Fitting a minibinder to a ferritin/DPS domain protein

How do you bind a surface that is part charged and part greasy? Our target, a ferritin/DPS domain-containing protein from Actinomycetota, posed that problem: helices studded with acidic and basic side chains lay beside a loop of largely nonpolar ones. A binder covering both must pay for the water it strips from polar groups. We started from a 68-residue minibinder that met the site with two helices.

The target sequence: MEGRLVDAEDSMRDVTADELQEELRDLLCLAVVGDHVRWVATGEEAAELAEWLVDATARWRSWADEMAKHLVALGVAPDGRVRSLAKDIPLNWVPDGWLPVDEARRLLADRLRAVAGSANYRRSQASDPDIVRMFDAVCSGLEAQTRAQTT

The starting binder: MRRARFKSEEDREWYERLLALVLENIELRARLIVEEGGTEEDIEDLGKFIKRWGKRLAIQLAYALEVE

Modelled complex:
Amino acid sequence: MEGRLVDAEDSMRDVTADELQEELRDLLCLAVVGDHVRWVATGEEAAELAEWLVDATARWRSWADEMAKHLVALGVAPDGRVRSLAKDIPLNWVPDGWLPVDEARRLLADRLRAVAGSANYRRSQASDPDIVRMFDAVCSGLEAQTRAQTT
Amino acid sequence: MRRARFKSEEDREWYERLLALVLENIELRARLIVEEGGTEEDIEDLGKFIKRWGKRLAIQLAYALEVE
């Protein structure tokens, strides 16, 4: 696809696309971690956490889909490949084996806070009101989820 | 000169856990390159990781700190 102003549009698209790509991968990393944790969490409250994660992972994947749709609208191929996600170990690393539920909650809260902080920064760098609104929704949701895991 | 400090002990502990994960990843990947015979692409990928996560660590630190 062609027919765009070269310097201004390309520069604006590149900055926005980079931020959307990073957010997409952050959210997919959360979803991968969430699926894993709901399988391996142990303890009396593990079933409650697993149910919470079913809903949370669905929300993370829904937000990821929103980021991908915006990338497509910009003419940029979204990159959600497993190979790309694997390179971001700080977000998708979990201990081997069973995971006591209290440790699982702390791990999730740490990841949620890291992703929320990055999303908040990306919001502050965006000038498009639609992008700002989308990151606002993600930030609010992640902060609420973080509170749920630290209460 | 103004001094920065963590907003709380909880914020400091959280940041230190995040920093530790990033540093462990760098160490692991560097060790694998050396011990397993990594490629120039592996070295470049590690460099990109360090650059990206260095920025993210600075952003997270700024949110965890207050300035007096």

All structures and binding outcomes here were computed by a model, and none was measured. Every change was made in the binder, and each variant was compared with the working design, meaning the best one up to that point.

We began with V22A, in the binder's first helix, where valine rested against target P90 in the loop. The variant showed reduced predicted binding. Alanine only grazed the proline, so the loss of nonpolar contact was a likely cause. We kept the valine.

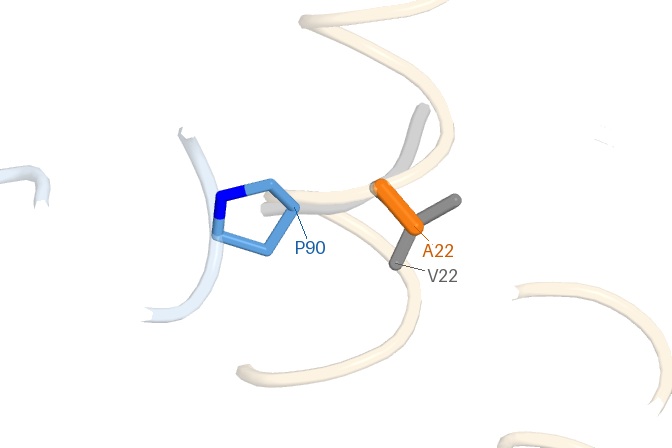
V22A beside target P90, with the old side chain in gray, the new one in orange and target residues in blue, as in all the close-ups. In every panel, a dashed line is a polar contact in that particular model; the text follows the consensus of the predictions, so the two can differ.

D45Q, in the second helix, replaced an aspartate that formed a salt bridge with target K87. The predicted effect on binding was about neutral. Glutamine hardly reached the lysine, suggesting that this ion pair contributed little. The change was not adopted.

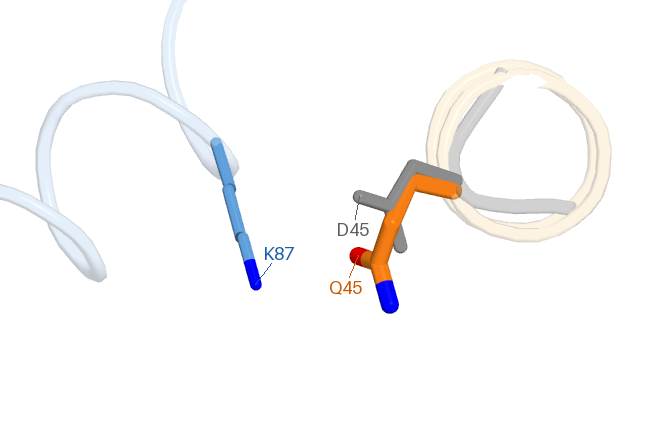
D45Q with target K87.

N25I+Q60F altered both helices. Binder N25 lay against target I89 and P90, while binder Q60 touched target A114 and hydrogen-bonded to its backbone. According to the model, the pair likely diminished binding. It gave no reliable bound structure, so I cannot say which change was responsible, and we dropped both.

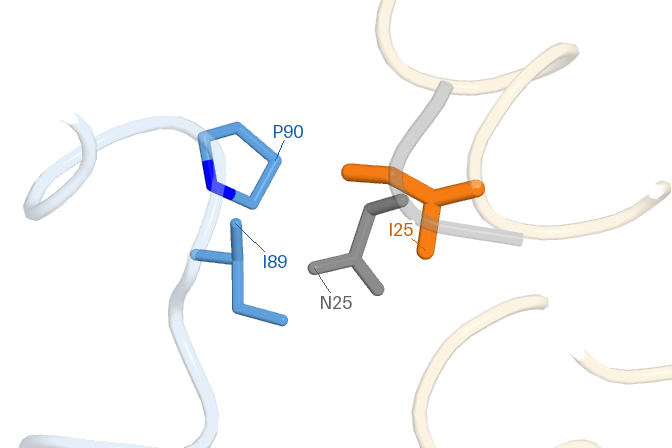
N25I with target I89 and P90.

R52V removed a second-helix arginine that paired with target D88. With this change, computed binding was worse. The model could not place the binder with confidence, but a short, uncharged valine cannot make that salt bridge, which may explain the loss. Arginine stayed.

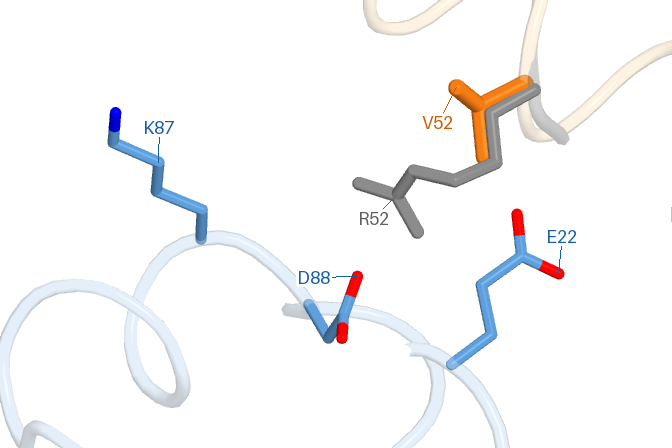
R52V with target E22, K87 and D88.

F49N exchanged a second-helix ring that sat on target P90 for a small amide. The variant showed essentially unchanged predicted binding. Asparagine hydrogen-bonded to the backbone of target K87 and touched D88, perhaps making up for the ring. Without a gain, we retained phenylalanine.

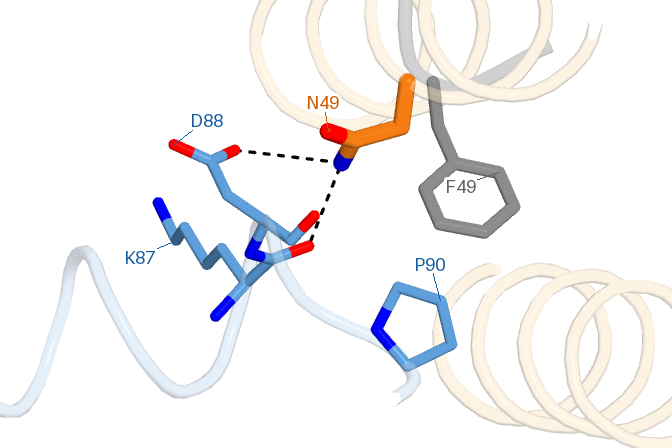
F49N with target K87, D88 and P90.

R17Y changed a first-helix arginine that formed a salt bridge with target D110 while lying against the like-charged target R106. The predicted effect was strongly unfavorable. No trustworthy complex emerged, though I would suspect the loss of the positive charge facing D110. We discarded it.

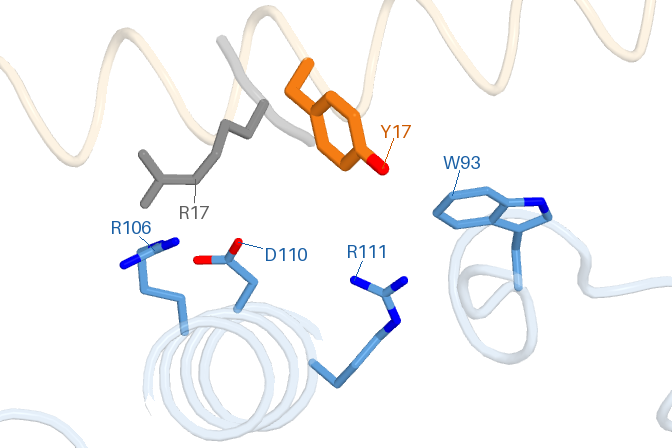
R17Y with target W93, R106, D110 and R111.

R17K+R56I changed that same arginine along with binder R56, in the second helix, which paired with target D26, hydrogen-bonded to S118 and sat near R122. From what the model said, binding likely fell sharply, and the binder had no dependable position. Lysine preserves charge and isoleucine does not, but their effects could not be separated. Neither was kept.

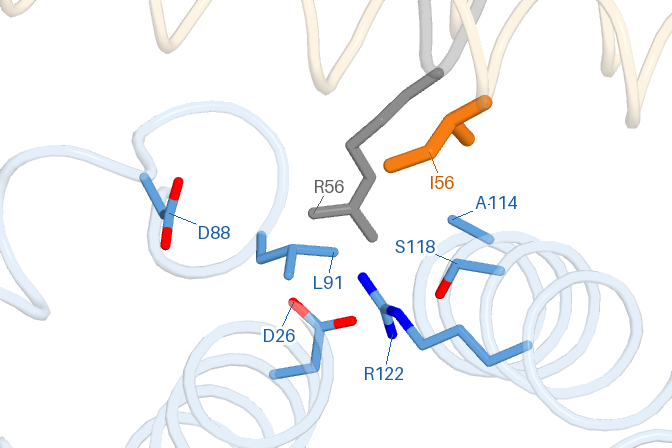
R56I with target D26, D88, L91, A114, S118 and R122.

W53A removed a second-helix tryptophan that hydrogen-bonded to target D88 and covered P90 and L91. Modelled binding was worse. Alanine made no lasting contact, and a new salt bridge from binder K55 to target E22 did not compensate. The indole, which we kept, probably suited this loop by offering both a broad face and a hydrogen-bond donor.

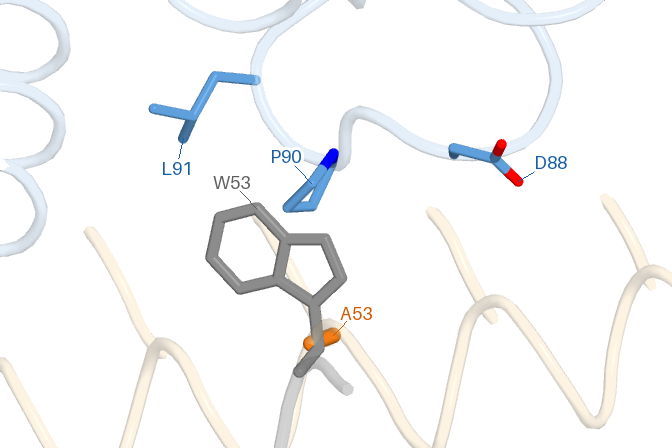
W53A with target D88, P90 and L91.

R17Y+L21D combined the tyrosine at the arginine facing target D110 with a change to binder L21, a first-helix residue resting on target W93. The variant showed reduced predicted binding and no reliable structure, and we set it aside. Aspartate is a poor partner for an aromatic face, but tyrosine had already done badly alone, so this told us little about position 21.

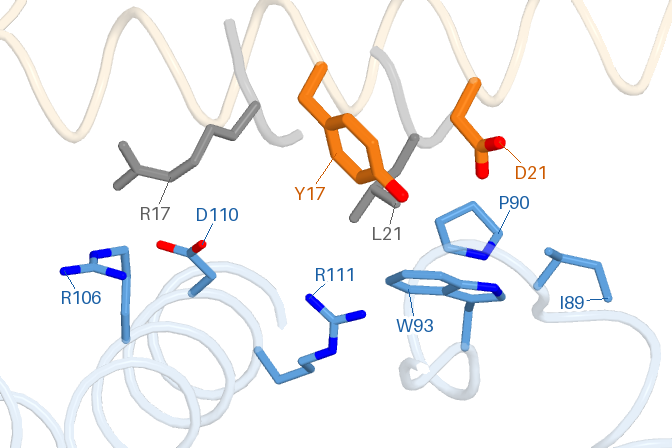
R17Y+L21D with target I89, P90, W93, R106, D110 and R111.

R17P put proline in place of the arginine that met target D110 and R106. Its computed effect was strongly unfavorable, with no convincing complex. Proline removes the charge and also tends to disrupt a helix, and either could have mattered. It was rejected.

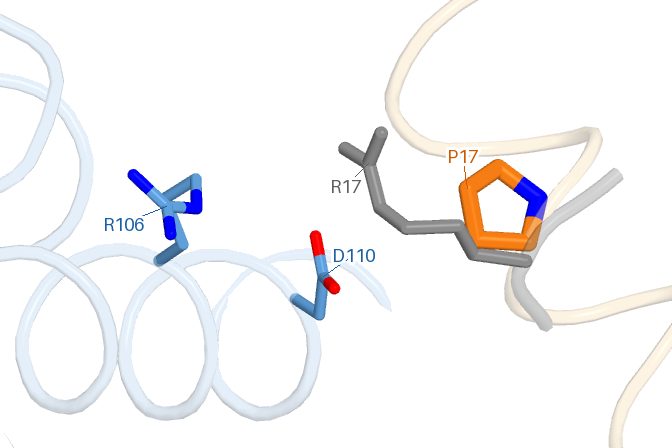
R17P with target R106 and D110.

W14H shrank a first-helix ring that lay on target D110 and R113 and hydrogen-bonded to the D110 backbone. The model suggested little or no effect on binding. Histidine touched both residues and still hydrogen-bonded to D110, so a smaller ring seemed able to do the job. Tryptophan remained.

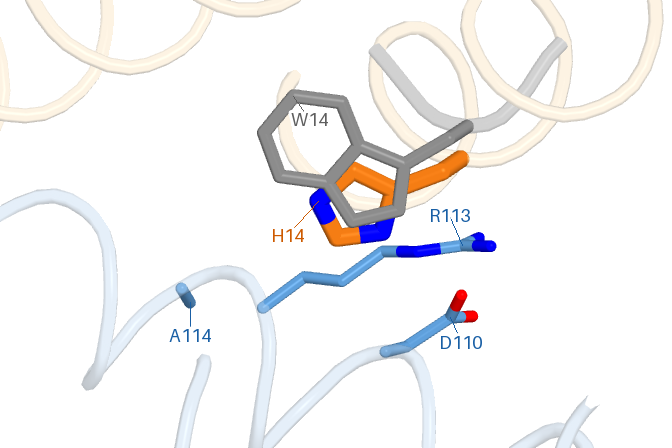
W14H with target D110, R113 and A114.

L21N+F49L changed the leucine on target W93 and the phenylalanine on target P90. Under this pair, predicted binding was worse. Asparagine hydrogen-bonded to the backbone of target P90, and leucine only brushed target K87. Giving up two nonpolar contacts may have cost more than one hydrogen bond returned, though neither change was tried alone. We kept neither.

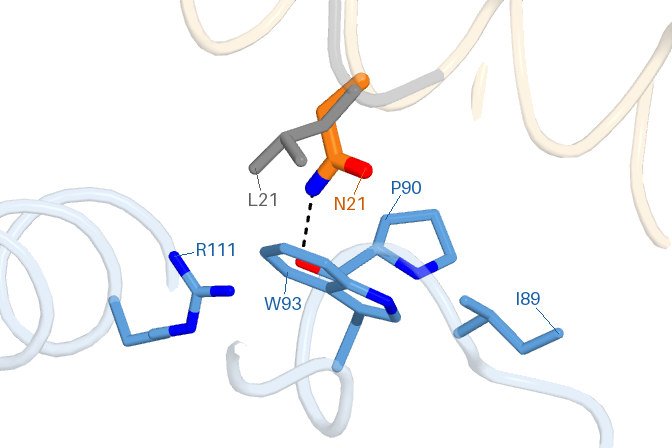
L21N with target I89, P90, W93 and R111.

N25S shortened the first-helix asparagine lying against target I89 and P90. The variant showed improved predicted binding and became the working design. Serine touched target P90 and L91 and hydrogen-bonded to the L91 backbone. Elsewhere, binder L18 reached target W93, binder F49 reached target I89, and binder E41 paired with target R83. A small hydroxyl side chain probably let the loop settle closer.

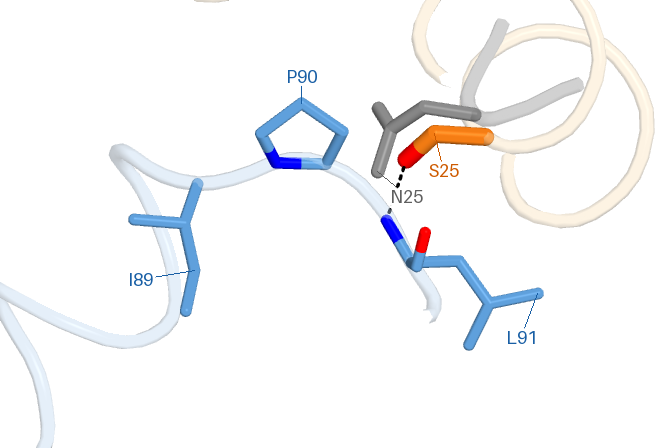
N25S with target I89, P90 and L91.

L18W enlarged the first-helix leucine now touching target W93. The predicted effect was strongly unfavorable. Tryptophan reached target P90, D110, R111 and A114 and hydrogen-bonded to the D110 backbone. But binder S25 and L28 lost their packing against target L91, and binder R17 left target R106. The bulky ring may have propped the interface open, so leucine stayed.

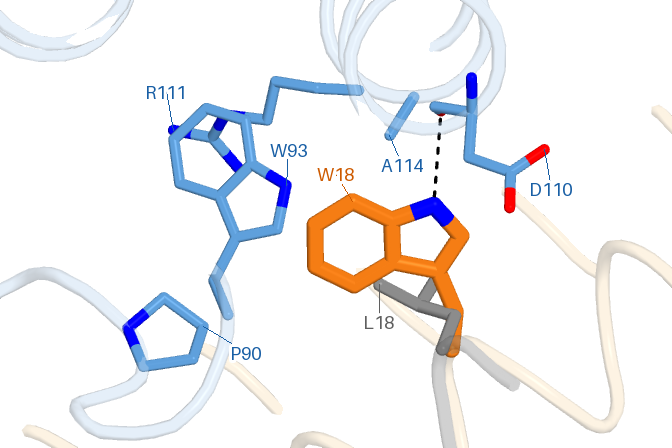
L18W with target P90, W93, D110, R111 and A114.

A64Q lengthened a second-helix residue that only skimmed target R113. By the model's account, it likely had no appreciable effect on binding. Glutamine was just as marginal, as one might expect at the rim. Binder L18 gained contact with target A114, while binder R56 lost its hydrogen bond to target S118. We stayed with alanine.

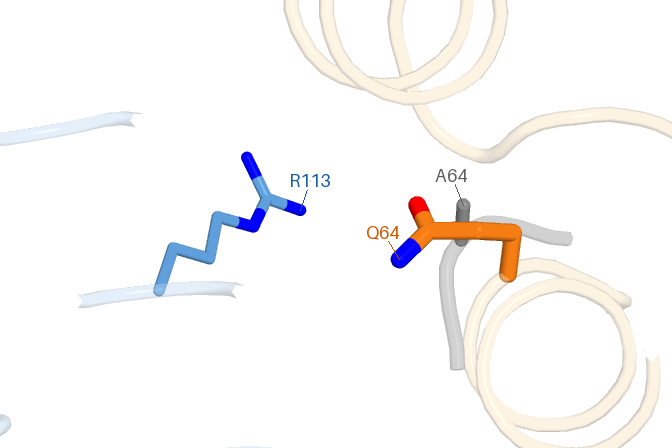
A64Q with target R113.

R17K+R56L changed the arginines paired with target D110 and D26, the latter arginine also bonding to target S118. Computed binding was worse. Lysine preserved the D110 salt bridge, whereas leucine merely rested on S118. That pointed toward the missing D26 ion pair, without isolating it. We carried neither forward.

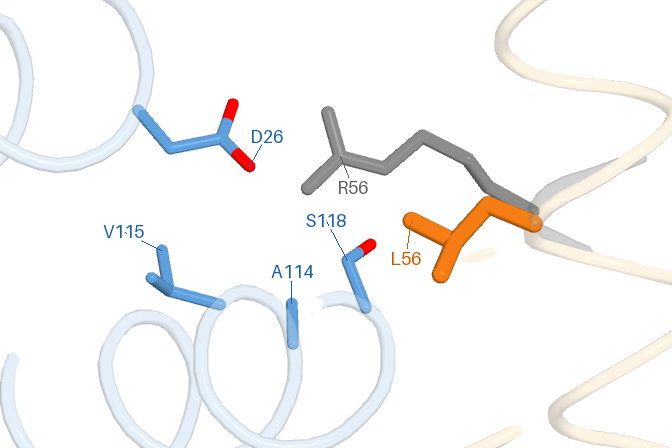
R56L with target D26, A114, V115 and S118.

R56K+I59A changed that partner of target D26 and S118 together with a second-helix isoleucine lying on target Y121. The variant showed improved predicted binding and became the working design. Lysine kept the D26 salt bridge despite sitting near target R122, and alanine still touched Y121. Binder K55 also paired with target E22, and binder L18 reached target A114. Slimmer side chains may have eased the fit while preserving the charge, but the credit belonged to the pair.

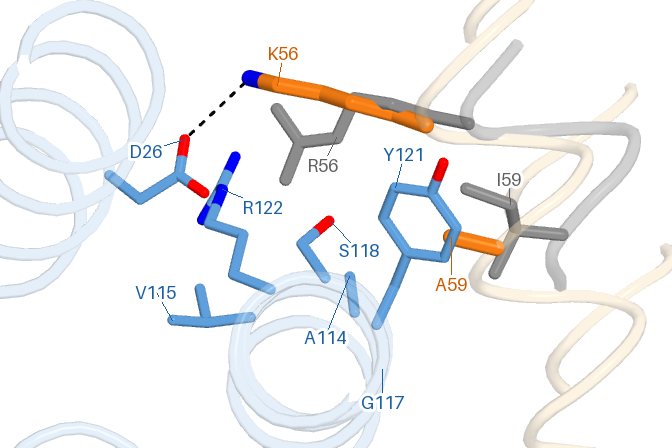
R56K+I59A with target D26, A114, V115, G117, S118, Y121 and R122.

D11M replaced a first-helix aspartate that had originally paired with target R113 but by now scarcely met it. The predicted effect was favorable, and the change joined the working design. Methionine scarcely met R113 either, so the contacts did not explain the gain.

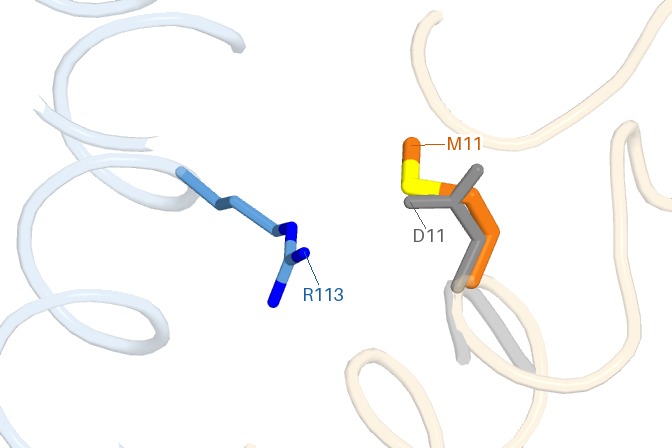
D11M with target R113.

E10W changed the neighboring binder glutamate, which lay against target R113 and formed a salt bridge with it. Under this change, modelled binding was worse. Tryptophan kept the contact without the ion pair, suggesting that the charge mattered here. We kept glutamate.

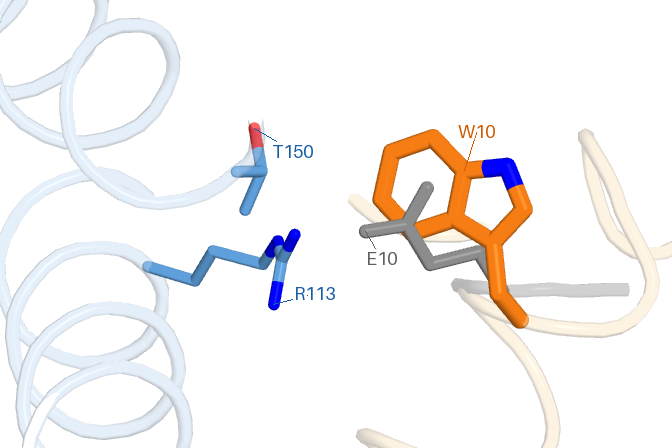
E10W with target R113 and T150.

The best design overall therefore carried D11M+N25S+R56K+I59A. It was predicted to bind far better than the starting design, with a confidently modelled interface.

Its sequence: MRRARFKSEEMREWYERLLALVLESIELRARLIVEEGGTEEDIEDLGKFIKRWGKKLAAQLAYALEVE

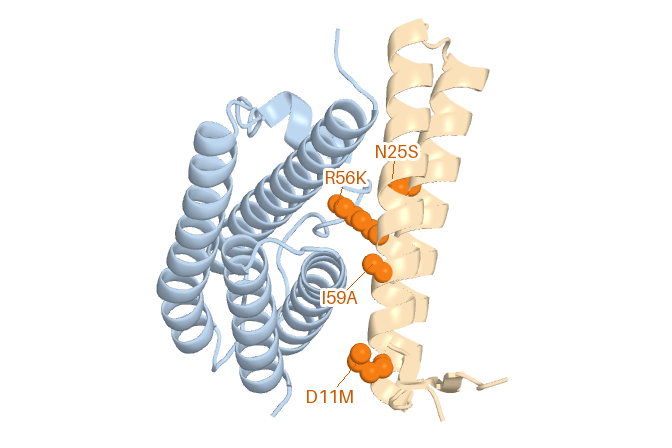
The whole final complex, with the target in pale blue, the binder in pale orange and the side chains that differ from the start as orange spheres.

So what did this target want from a binder? At its loop, from D88 to W93, the predictions favored close nonpolar contact supported by hydrogen bonds: on the binder, tryptophan at 53, valine at 22, a small serine at 25 and leucine at 18. Leucine at 21 probably belonged with them, though it was never changed alone.

Around that patch, the predictions favored complementary charges: binder R17 facing target D110, binder R52 facing target D88, binder E10 facing target R113 and, on the evidence of paired changes, a positive residue at binder position 56 facing target D26. Lysine there did well alongside alanine at 59, and methionine was preferred at 11 for reasons unknown. Binder positions 14, 45, 49 and 64 tolerated the single changes tried.

The predictions argued against removing those favored charges, trimming 22 or 53 to alanine, and crowding position 18 with a large ring, even one that made more contacts of its own.